Engineer: The surface this binder covers is a patch of loops, helix ends and strands on a GCN5-related N-acetyltransferase from Clostridiales Family XVII. Incertae Sedis.

The target sequence is: MLVRPYRPHQDFRALLDAQCDLYQINFPRFVCTSSFLADQAQRLRVAGRRPLENGIFILDDNGTIAGFVWVAVRMDLQGAYGSVDQVYLWPPYRRQGLGELLMDAAHQFIVQHGLTTARLYVTADNQDAVRLYQRSGYQITRYEMERPMPPAPGR

The starting design, a 64-residue minibinder, is: MTEQERLGPAVTFLLEAASKGNEEAYKELSKIMTEYYETGDKKKAIKKLEKLVKKVKKEQKARQ

The predicted pose of the binder on its target:
Amino acid sequence: MLVRPYRPHQDFRALLDAQCDLYQINFPRFVCTSSFLADQAQRLRVAGRRPLENGIFILDDNGTIAGFVWVAVRMDLQGAYGSVDQVYLWPPYRRQGLGELLMDAAHQFIVQHGLTTARLYVTADNQDAVRLYQRSGYQITRYEMERPMPPAPGR
Amino acid sequence: MTEQERLGPAVTFLLEAASKGNEEAYKELSKIMTEYYETGDKKKAIKKLEKLVKKVKKEQKARQ
């Protein structure tokens, strides 16, 4: 089992095929549309042309793609940081500790860019992932809170 | 400043310049980082990156 860089011509289709499942896992009400997939295809093409700010790494099981991670260089008021935007394992490879290999590759990319901060977003509903990231050294820094609003009164 | 503390600001400055349309900065940055990954020579990479940062800053000032 080997972690290697993304090869756009070889890997593009597989990563695109994963996008619906990836988003459905992270956003339970998500509906995967052709428009969404067209947007994701464009994002993947840009990442292939801009590998210095888009680290994509493949977990390769002897020619079979087992998973991937996508880490991006981003800027905020505190400076540059590495954003771990996507982490995905195909179903046969889940719950075997293999996500750690992908996280190691993402963190190596961040360190190689001289960055000192890694950030990610994880849905509150995915408590297993929250616990994994906390064990990996991530601390919760912000909460996103939501209130359903009542309809306006009618006559 | 440590080598790691010099590396990050140089790389991120150049990536920001590239995002604003400086394709030559991206090409030069890519060459330097590819060499660094292949050789492991961080000190040489930092020197080249900082020189490129100075060049890009001079170009930006000349366009104002």

How do they meet?

Analyst: The structures and the effects on binding are all computed predictions, not measurements. On binder helix 1, Gln4 hydrogen-bonds to the backbone of target Val111 and touches Gly114. Binder Leu7 lies against target His113 and Gly114, Val11 against His113, Thr12 against Ala80, and Leu15 against Glu53 and Val73.

On helix 2, binder Glu23 forms a salt bridge with target Arg50, and Tyr26 engages target Arg50, Leu52 and Glu53. Binder Leu29 and Met33 cover target Leu52, while Tyr37 meets target Gln112.

Engineer: So if I introduce V11I, does predicted binding go down?

Analyst: No, it holds steady. Isoleucine rests against target His113 just as valine does, so the extra carbon seems to fit without adding anything. The starting design remains the running best.

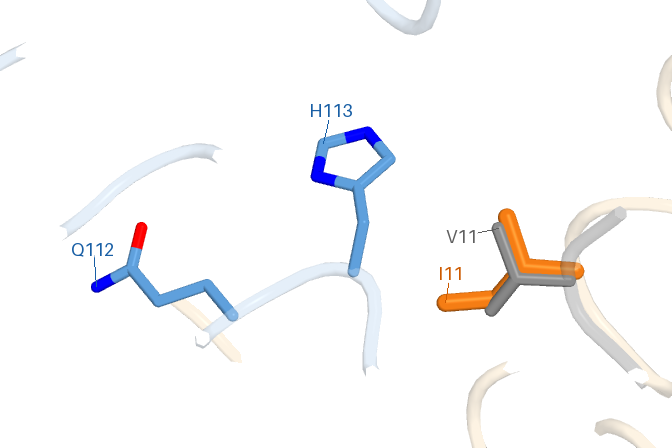
V11I beside target Gln112 and His113, with the old side chain gray, the new one orange and target residues blue. Dashes in these pictures mark polar contacts in a single prediction; the discussion ignores those that don't recur across predictions.

Engineer: Is it correct to say that the I46V mutant outperforms the running best in predicted binding?

Analyst: It does, and I46V is carried forward. Position 46 is on helix 3, where neither side chain keeps up a contact with the target, so the contacts don't explain the gain.

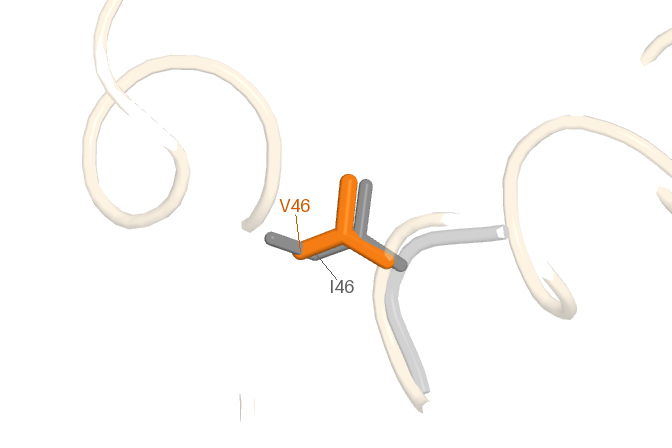
I46V, with no target residue close enough to be drawn.

Engineer: Does L15A weaken or strengthen modelled binding?

Analyst: It weakens it greatly. Binder Leu15 reaches from helix 1 to target Glu53 and Val73, and with alanine there the binder has no reliable placement. A lone methyl group is probably too short to fill that space.

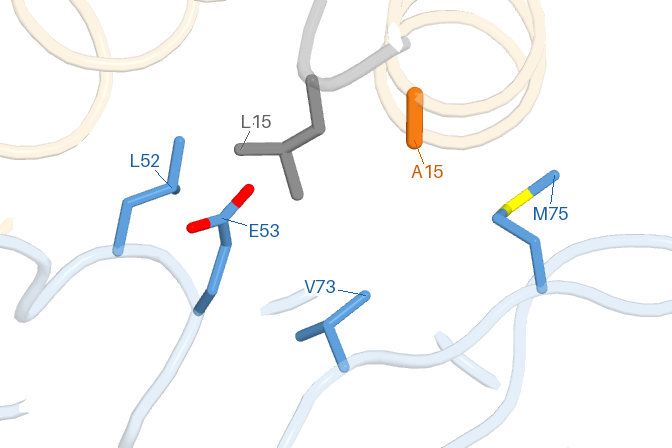
L15A with target Leu52, Glu53, Val73 and Met75.

Engineer: Is the G8S mutant expected to bind less or more avidly than the running best?

Analyst: Far less avidly. Gly8 on helix 1 only grazes target His113 and Gly114, yet the serine mutant cannot be placed with confidence. Glycine's lack of a side chain may be what lets the helix come so close.

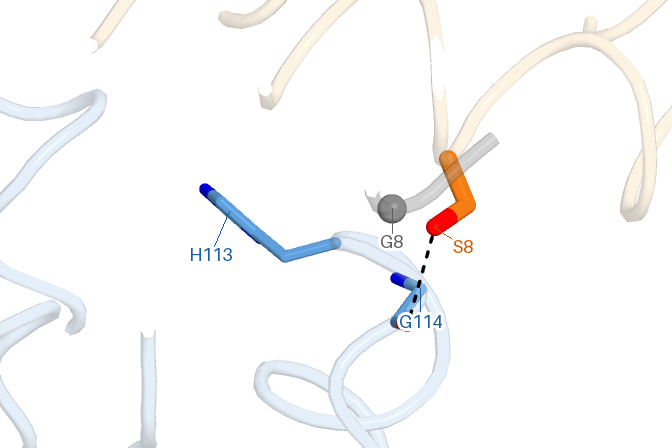
G8S with target His113 and Gly114.

Engineer: Would A18G strengthen the binder's predicted grip?

Analyst: Yes, and it joins the running best. Both alanine and glycine at this helix 1 position just brush target Arg50, but binder Tyr26 gains packing against target Glu53. Removing the methyl may let the neighbouring surfaces settle closer.

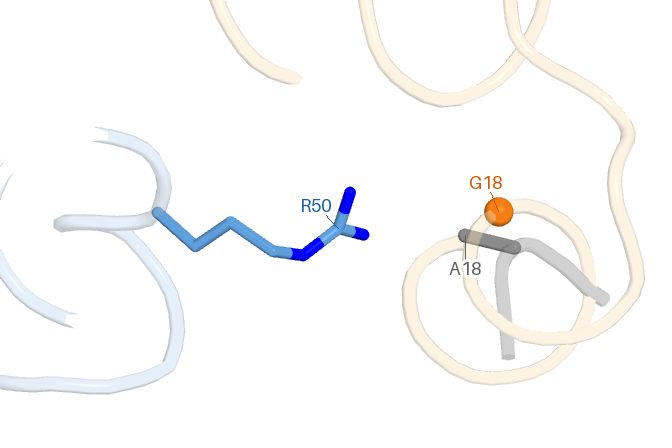
A18G with target Arg50.

Engineer: If I introduce Q4E, does computed binding go down?

Analyst: Yes, it drops sharply. Binder Gln4 hydrogen-bonds to the backbone of target Val111, whereas the mutant finds no convincing bound position. Glutamate has a similar shape but is charged and cannot donate a hydrogen bond, which would suit a backbone carbonyl poorly.

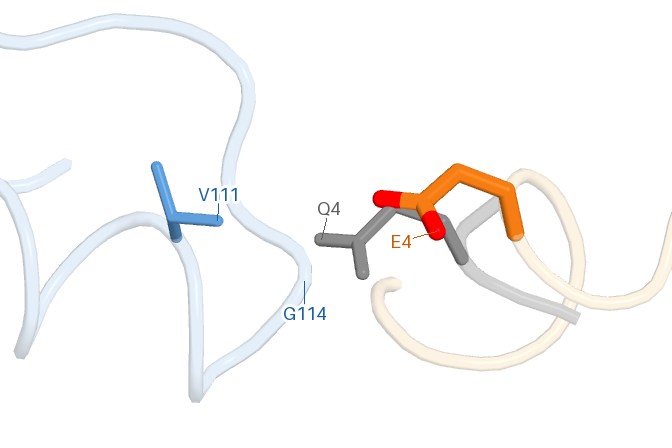
Q4E with target Val111 and Gly114.

Engineer: Is the Y37I mutant predicted to outperform the running best?

Analyst: Yes, so Y37I is kept. Tyr37 on helix 2 lies against target Gln112, while isoleucine hardly reaches it. The aromatic ring appears dispensable, though a lighter contact doesn't itself explain the improvement.

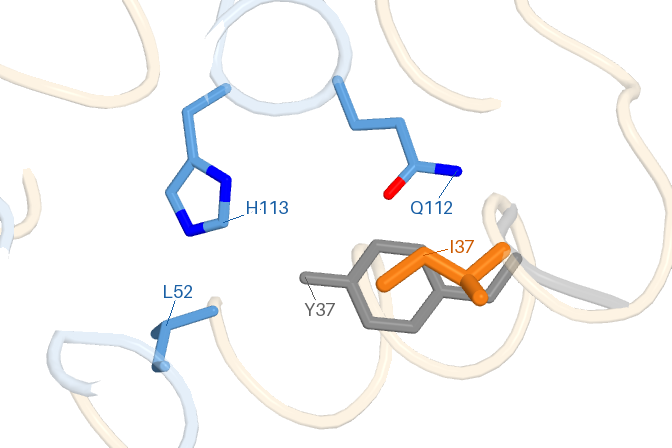
Y37I with target Leu52, Gln112 and His113.

Engineer: Does Q4V weaken or strengthen predicted binding?

Analyst: It weakens it severely. Valine's side chain cannot make binder Gln4's hydrogen bond to target Val111, and no dependable complex emerges. Since valine is neutral, charge alone cannot account for the losses at this position.

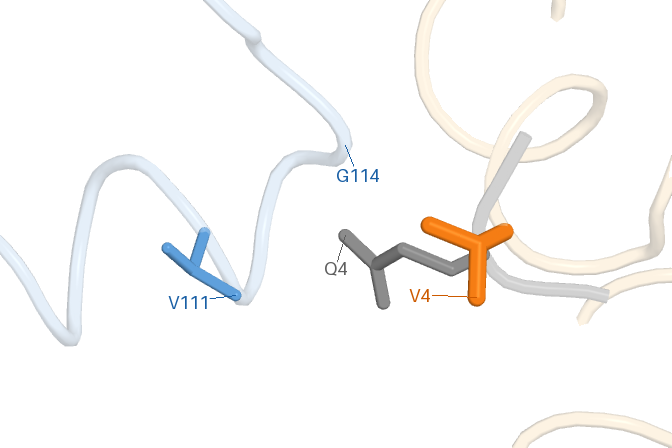
Q4V with target Val111 and Gly114.

Engineer: Does the L7N mutant bind less or more avidly in the predictions?

Analyst: Much less avidly. Leu7 on helix 1 covers target His113 and Gly114, and with asparagine the binder's position becomes uncertain. A polar amide is probably a poor substitute for hydrocarbon against a ring and a stretch of backbone.

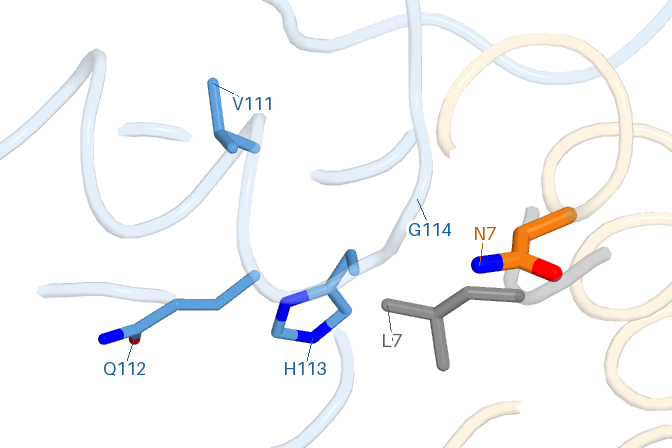
L7N with target Val111, Gln112, His113 and Gly114.

Engineer: Would Q4I together with L29V strengthen the modelled grip?

Analyst: No, the pair weakens it greatly, leaving no trustworthy placement. Q4I removes the amide that bonds to target Val111, and L29V shortens a helix 2 side chain that rests on target Leu52. The other position 4 mutants make Q4I a plausible cause, but the effect of L29V cannot be separated out.

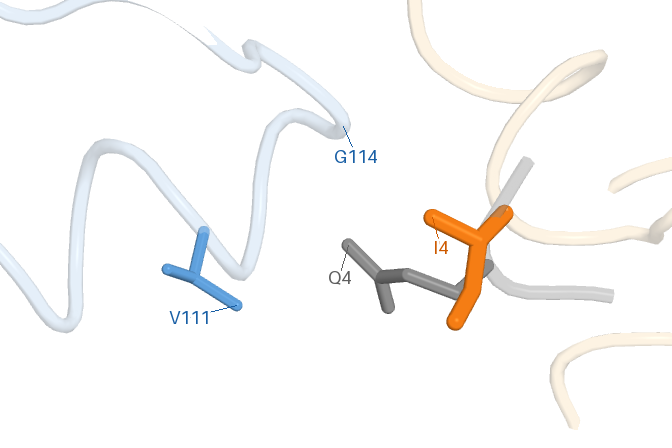
Q4I with target Val111 and Gly114.

Engineer: If I introduce L15F, Y26H and I37H together, does predicted binding go down?

Analyst: Yes, it drops a long way. Binder Phe15 keeps leucine's contacts with target Leu52, Glu53 and Val73 and adds His113. Binder His26 still touches target Leu52 and hydrogen-bonds to Glu53, but loses tyrosine's packing against Arg50 and Glu53. Binder His37 skims target Gln112, as isoleucine does, and also His113.

The smaller ring at 26 may cover too little, or phenylalanine may crowd its site, but no single mutation can be blamed.

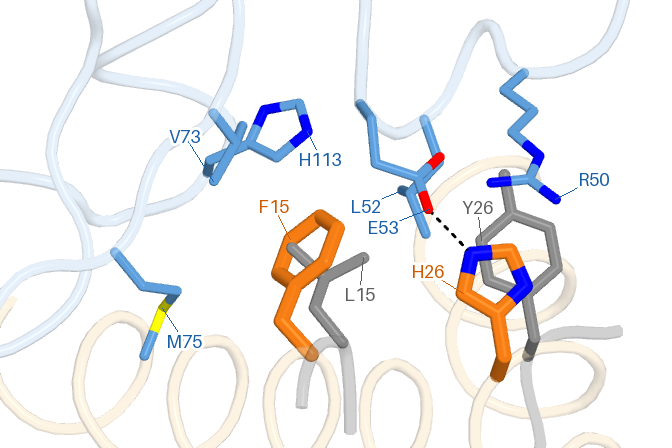
L15F and Y26H with target Arg50, Leu52, Glu53, Val73, Met75 and His113.

Engineer: Is it correct that the L7S mutant beats the running best in computed binding?

Analyst: No, it falls far short. Binder Leu7 sits against target His113 and Gly114, while serine yields no clear binding arrangement. As with asparagine, the likely problem is trading a sizeable nonpolar side chain for a smaller polar one.

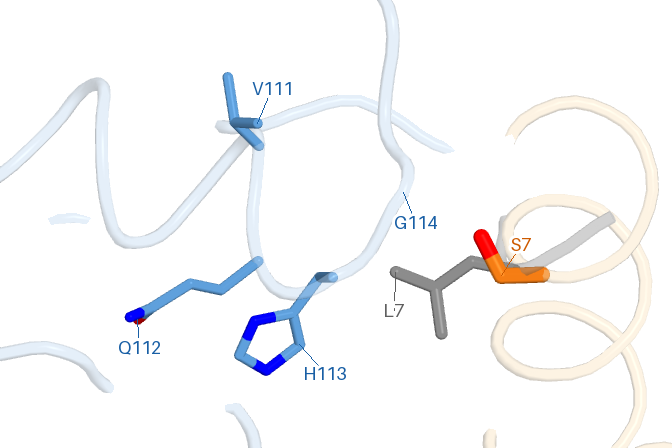
L7S, laid onto the earlier design's pose, with target Val111, Gln112, His113 and Gly114.

Engineer: Is Q4Y expected to weaken or strengthen binding?

Analyst: To weaken it, by a wide margin. Binder Tyr4 leans on target Val111, but glutamine's hydrogen bond to that backbone is gone. Packing apparently cannot replace a well-placed amide, which fits every substitution tried here.

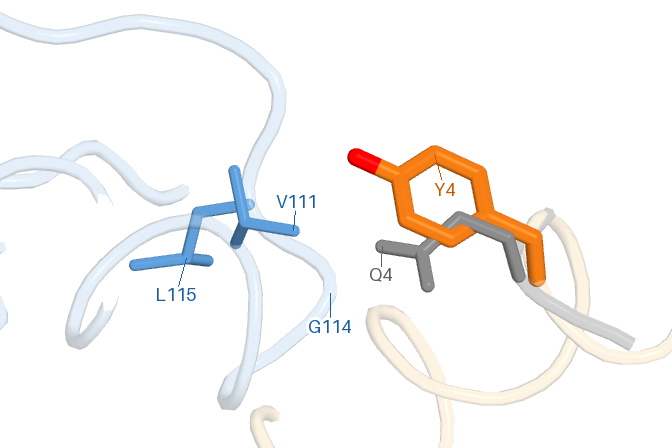
Q4Y with target Val111, Gly114 and Leu115.

Engineer: Is the L15V mutant predicted to bind less or more avidly?

Analyst: Far less avidly. In the running best, Leu15 nestles among target Leu52, Glu53 and Val73, and with valine the binder has no settled position. Valine, like alanine, is nonpolar but shorter than leucine, which suggests that reach matters here.

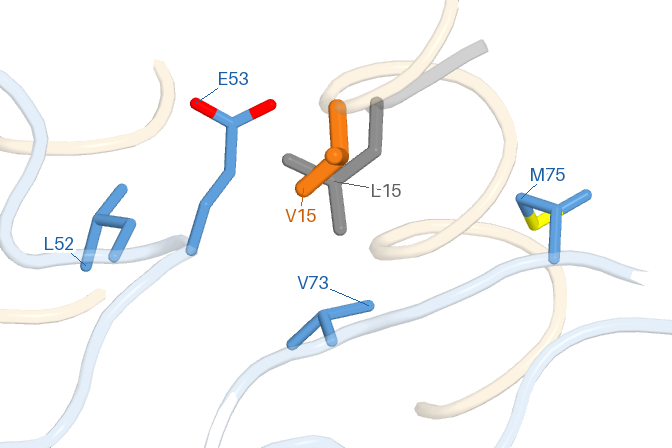
L15V with target Leu52, Glu53, Val73 and Met75.

Engineer: Would S19A, S30G and K61A together strengthen the computed grip?

Analyst: Yes, and all three are carried forward. Ala19 on helix 1 grazes target Arg50, where serine has no lasting contact. Position 30 on helix 2 brushes target Leu52 before and after, and position 61 on helix 3 has no persistent contact either way.

Elsewhere, binder Tyr26 gains a hydrogen bond to the backbone of target Leu52, while binder Met33 loses its packing on that residue. Smaller side chains may let the binder shift against this loop, but no one mutation can take the credit.

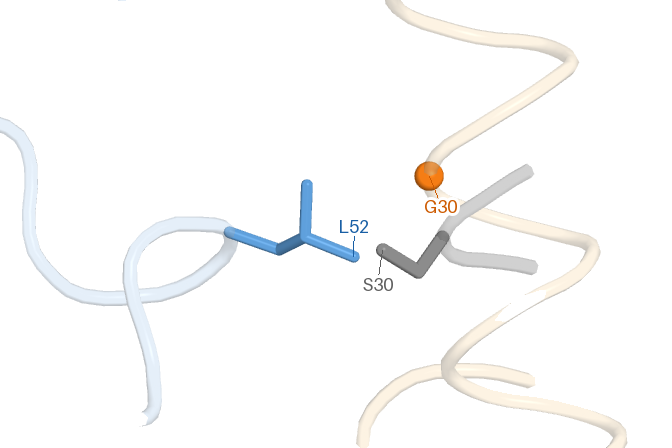
S30G with target Leu52.

Engineer: If I introduce T12V and E16K, does modelled binding go down?

Analyst: No, it goes up, and both helix 1 mutations are kept. Binder Val12 retains threonine's contacts with target Met75 and Ala80, with a methyl replacing the hydroxyl. Binder Lys16 lies against target Met75, which glutamate scarcely reaches. Both may offer more hydrocarbon to these nonpolar strand residues, though their separate contributions are unknown.

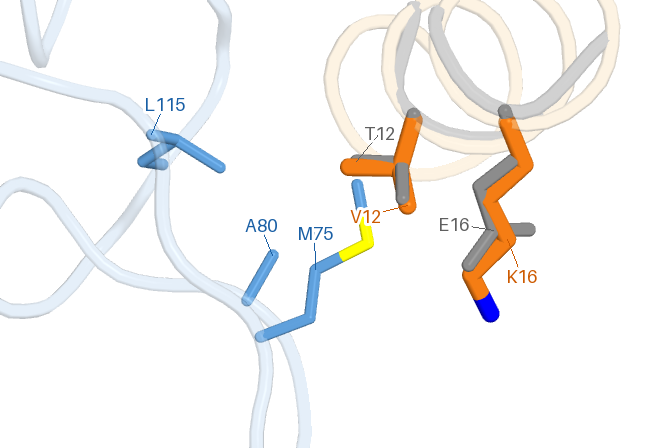
T12V and E16K with target Met75, Ala80 and Leu115.

Engineer: Does the V11P mutant outperform the running best in predicted binding?

Analyst: No, it does far worse. Binder Val11 rests on target His113, and the proline mutant cannot be reliably placed. Isoleucine is tolerated here, so the likely trouble is that proline, with its rigid ring and missing backbone hydrogen, distorts helix 1.

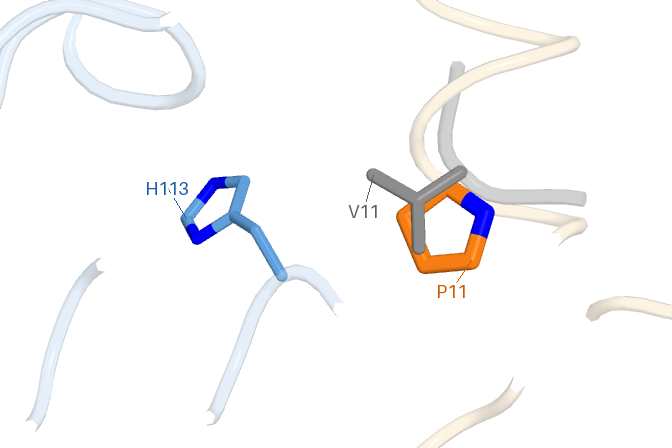
V11P with target His113.

Engineer: Which design comes out best overall?

Analyst: The one carrying T12V, E16K, A18G, S19A, S30G, Y37I, I46V and K61A. Its predicted binding is far better than the starting design's, and its interface is modelled with confidence.

Its sequence is: MTEQERLGPAVVFLLKAGAKGNEEAYKELGKIMTEYIETGDKKKAVKKLEKLVKKVKKEQAARQ

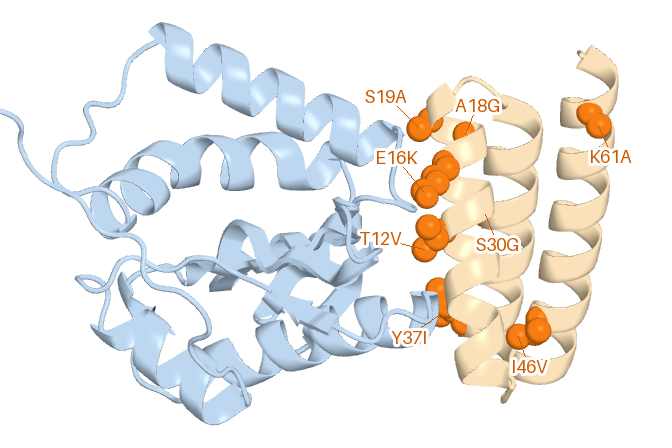
The whole final complex, with the target pale blue, the binder pale orange and side chains that differ from the start as orange spheres.

Engineer: So what does this target want from a binder?

Analyst: On helix 1, the predictions favor glutamine at 4 to bond with the backbone of target Val111, leucine at 7 over target His113 and Gly114, and glycine at 8 beside them. Valine or isoleucine serves at 11, and leucine at 15 reaches target Leu52, Glu53 and Val73. Binder Val12 and Lys16 are favored as a pair against target Met75.

On helix 2, the best design keeps Glu23 paired with target Arg50, Tyr26 packing and hydrogen-bonding along that loop, and Leu29 on target Leu52, though none is tested alone. Binder Tyr36 and Ile37 both end up against target Gln112. The predictions also favor small residues at the edge of the interface: glycine at 18 and, as part of a combined change, alanine at 19 and glycine at 30.

They argue against replacing the amide at 4, making 7 polar, enlarging 8, putting proline at 11 or shortening 15.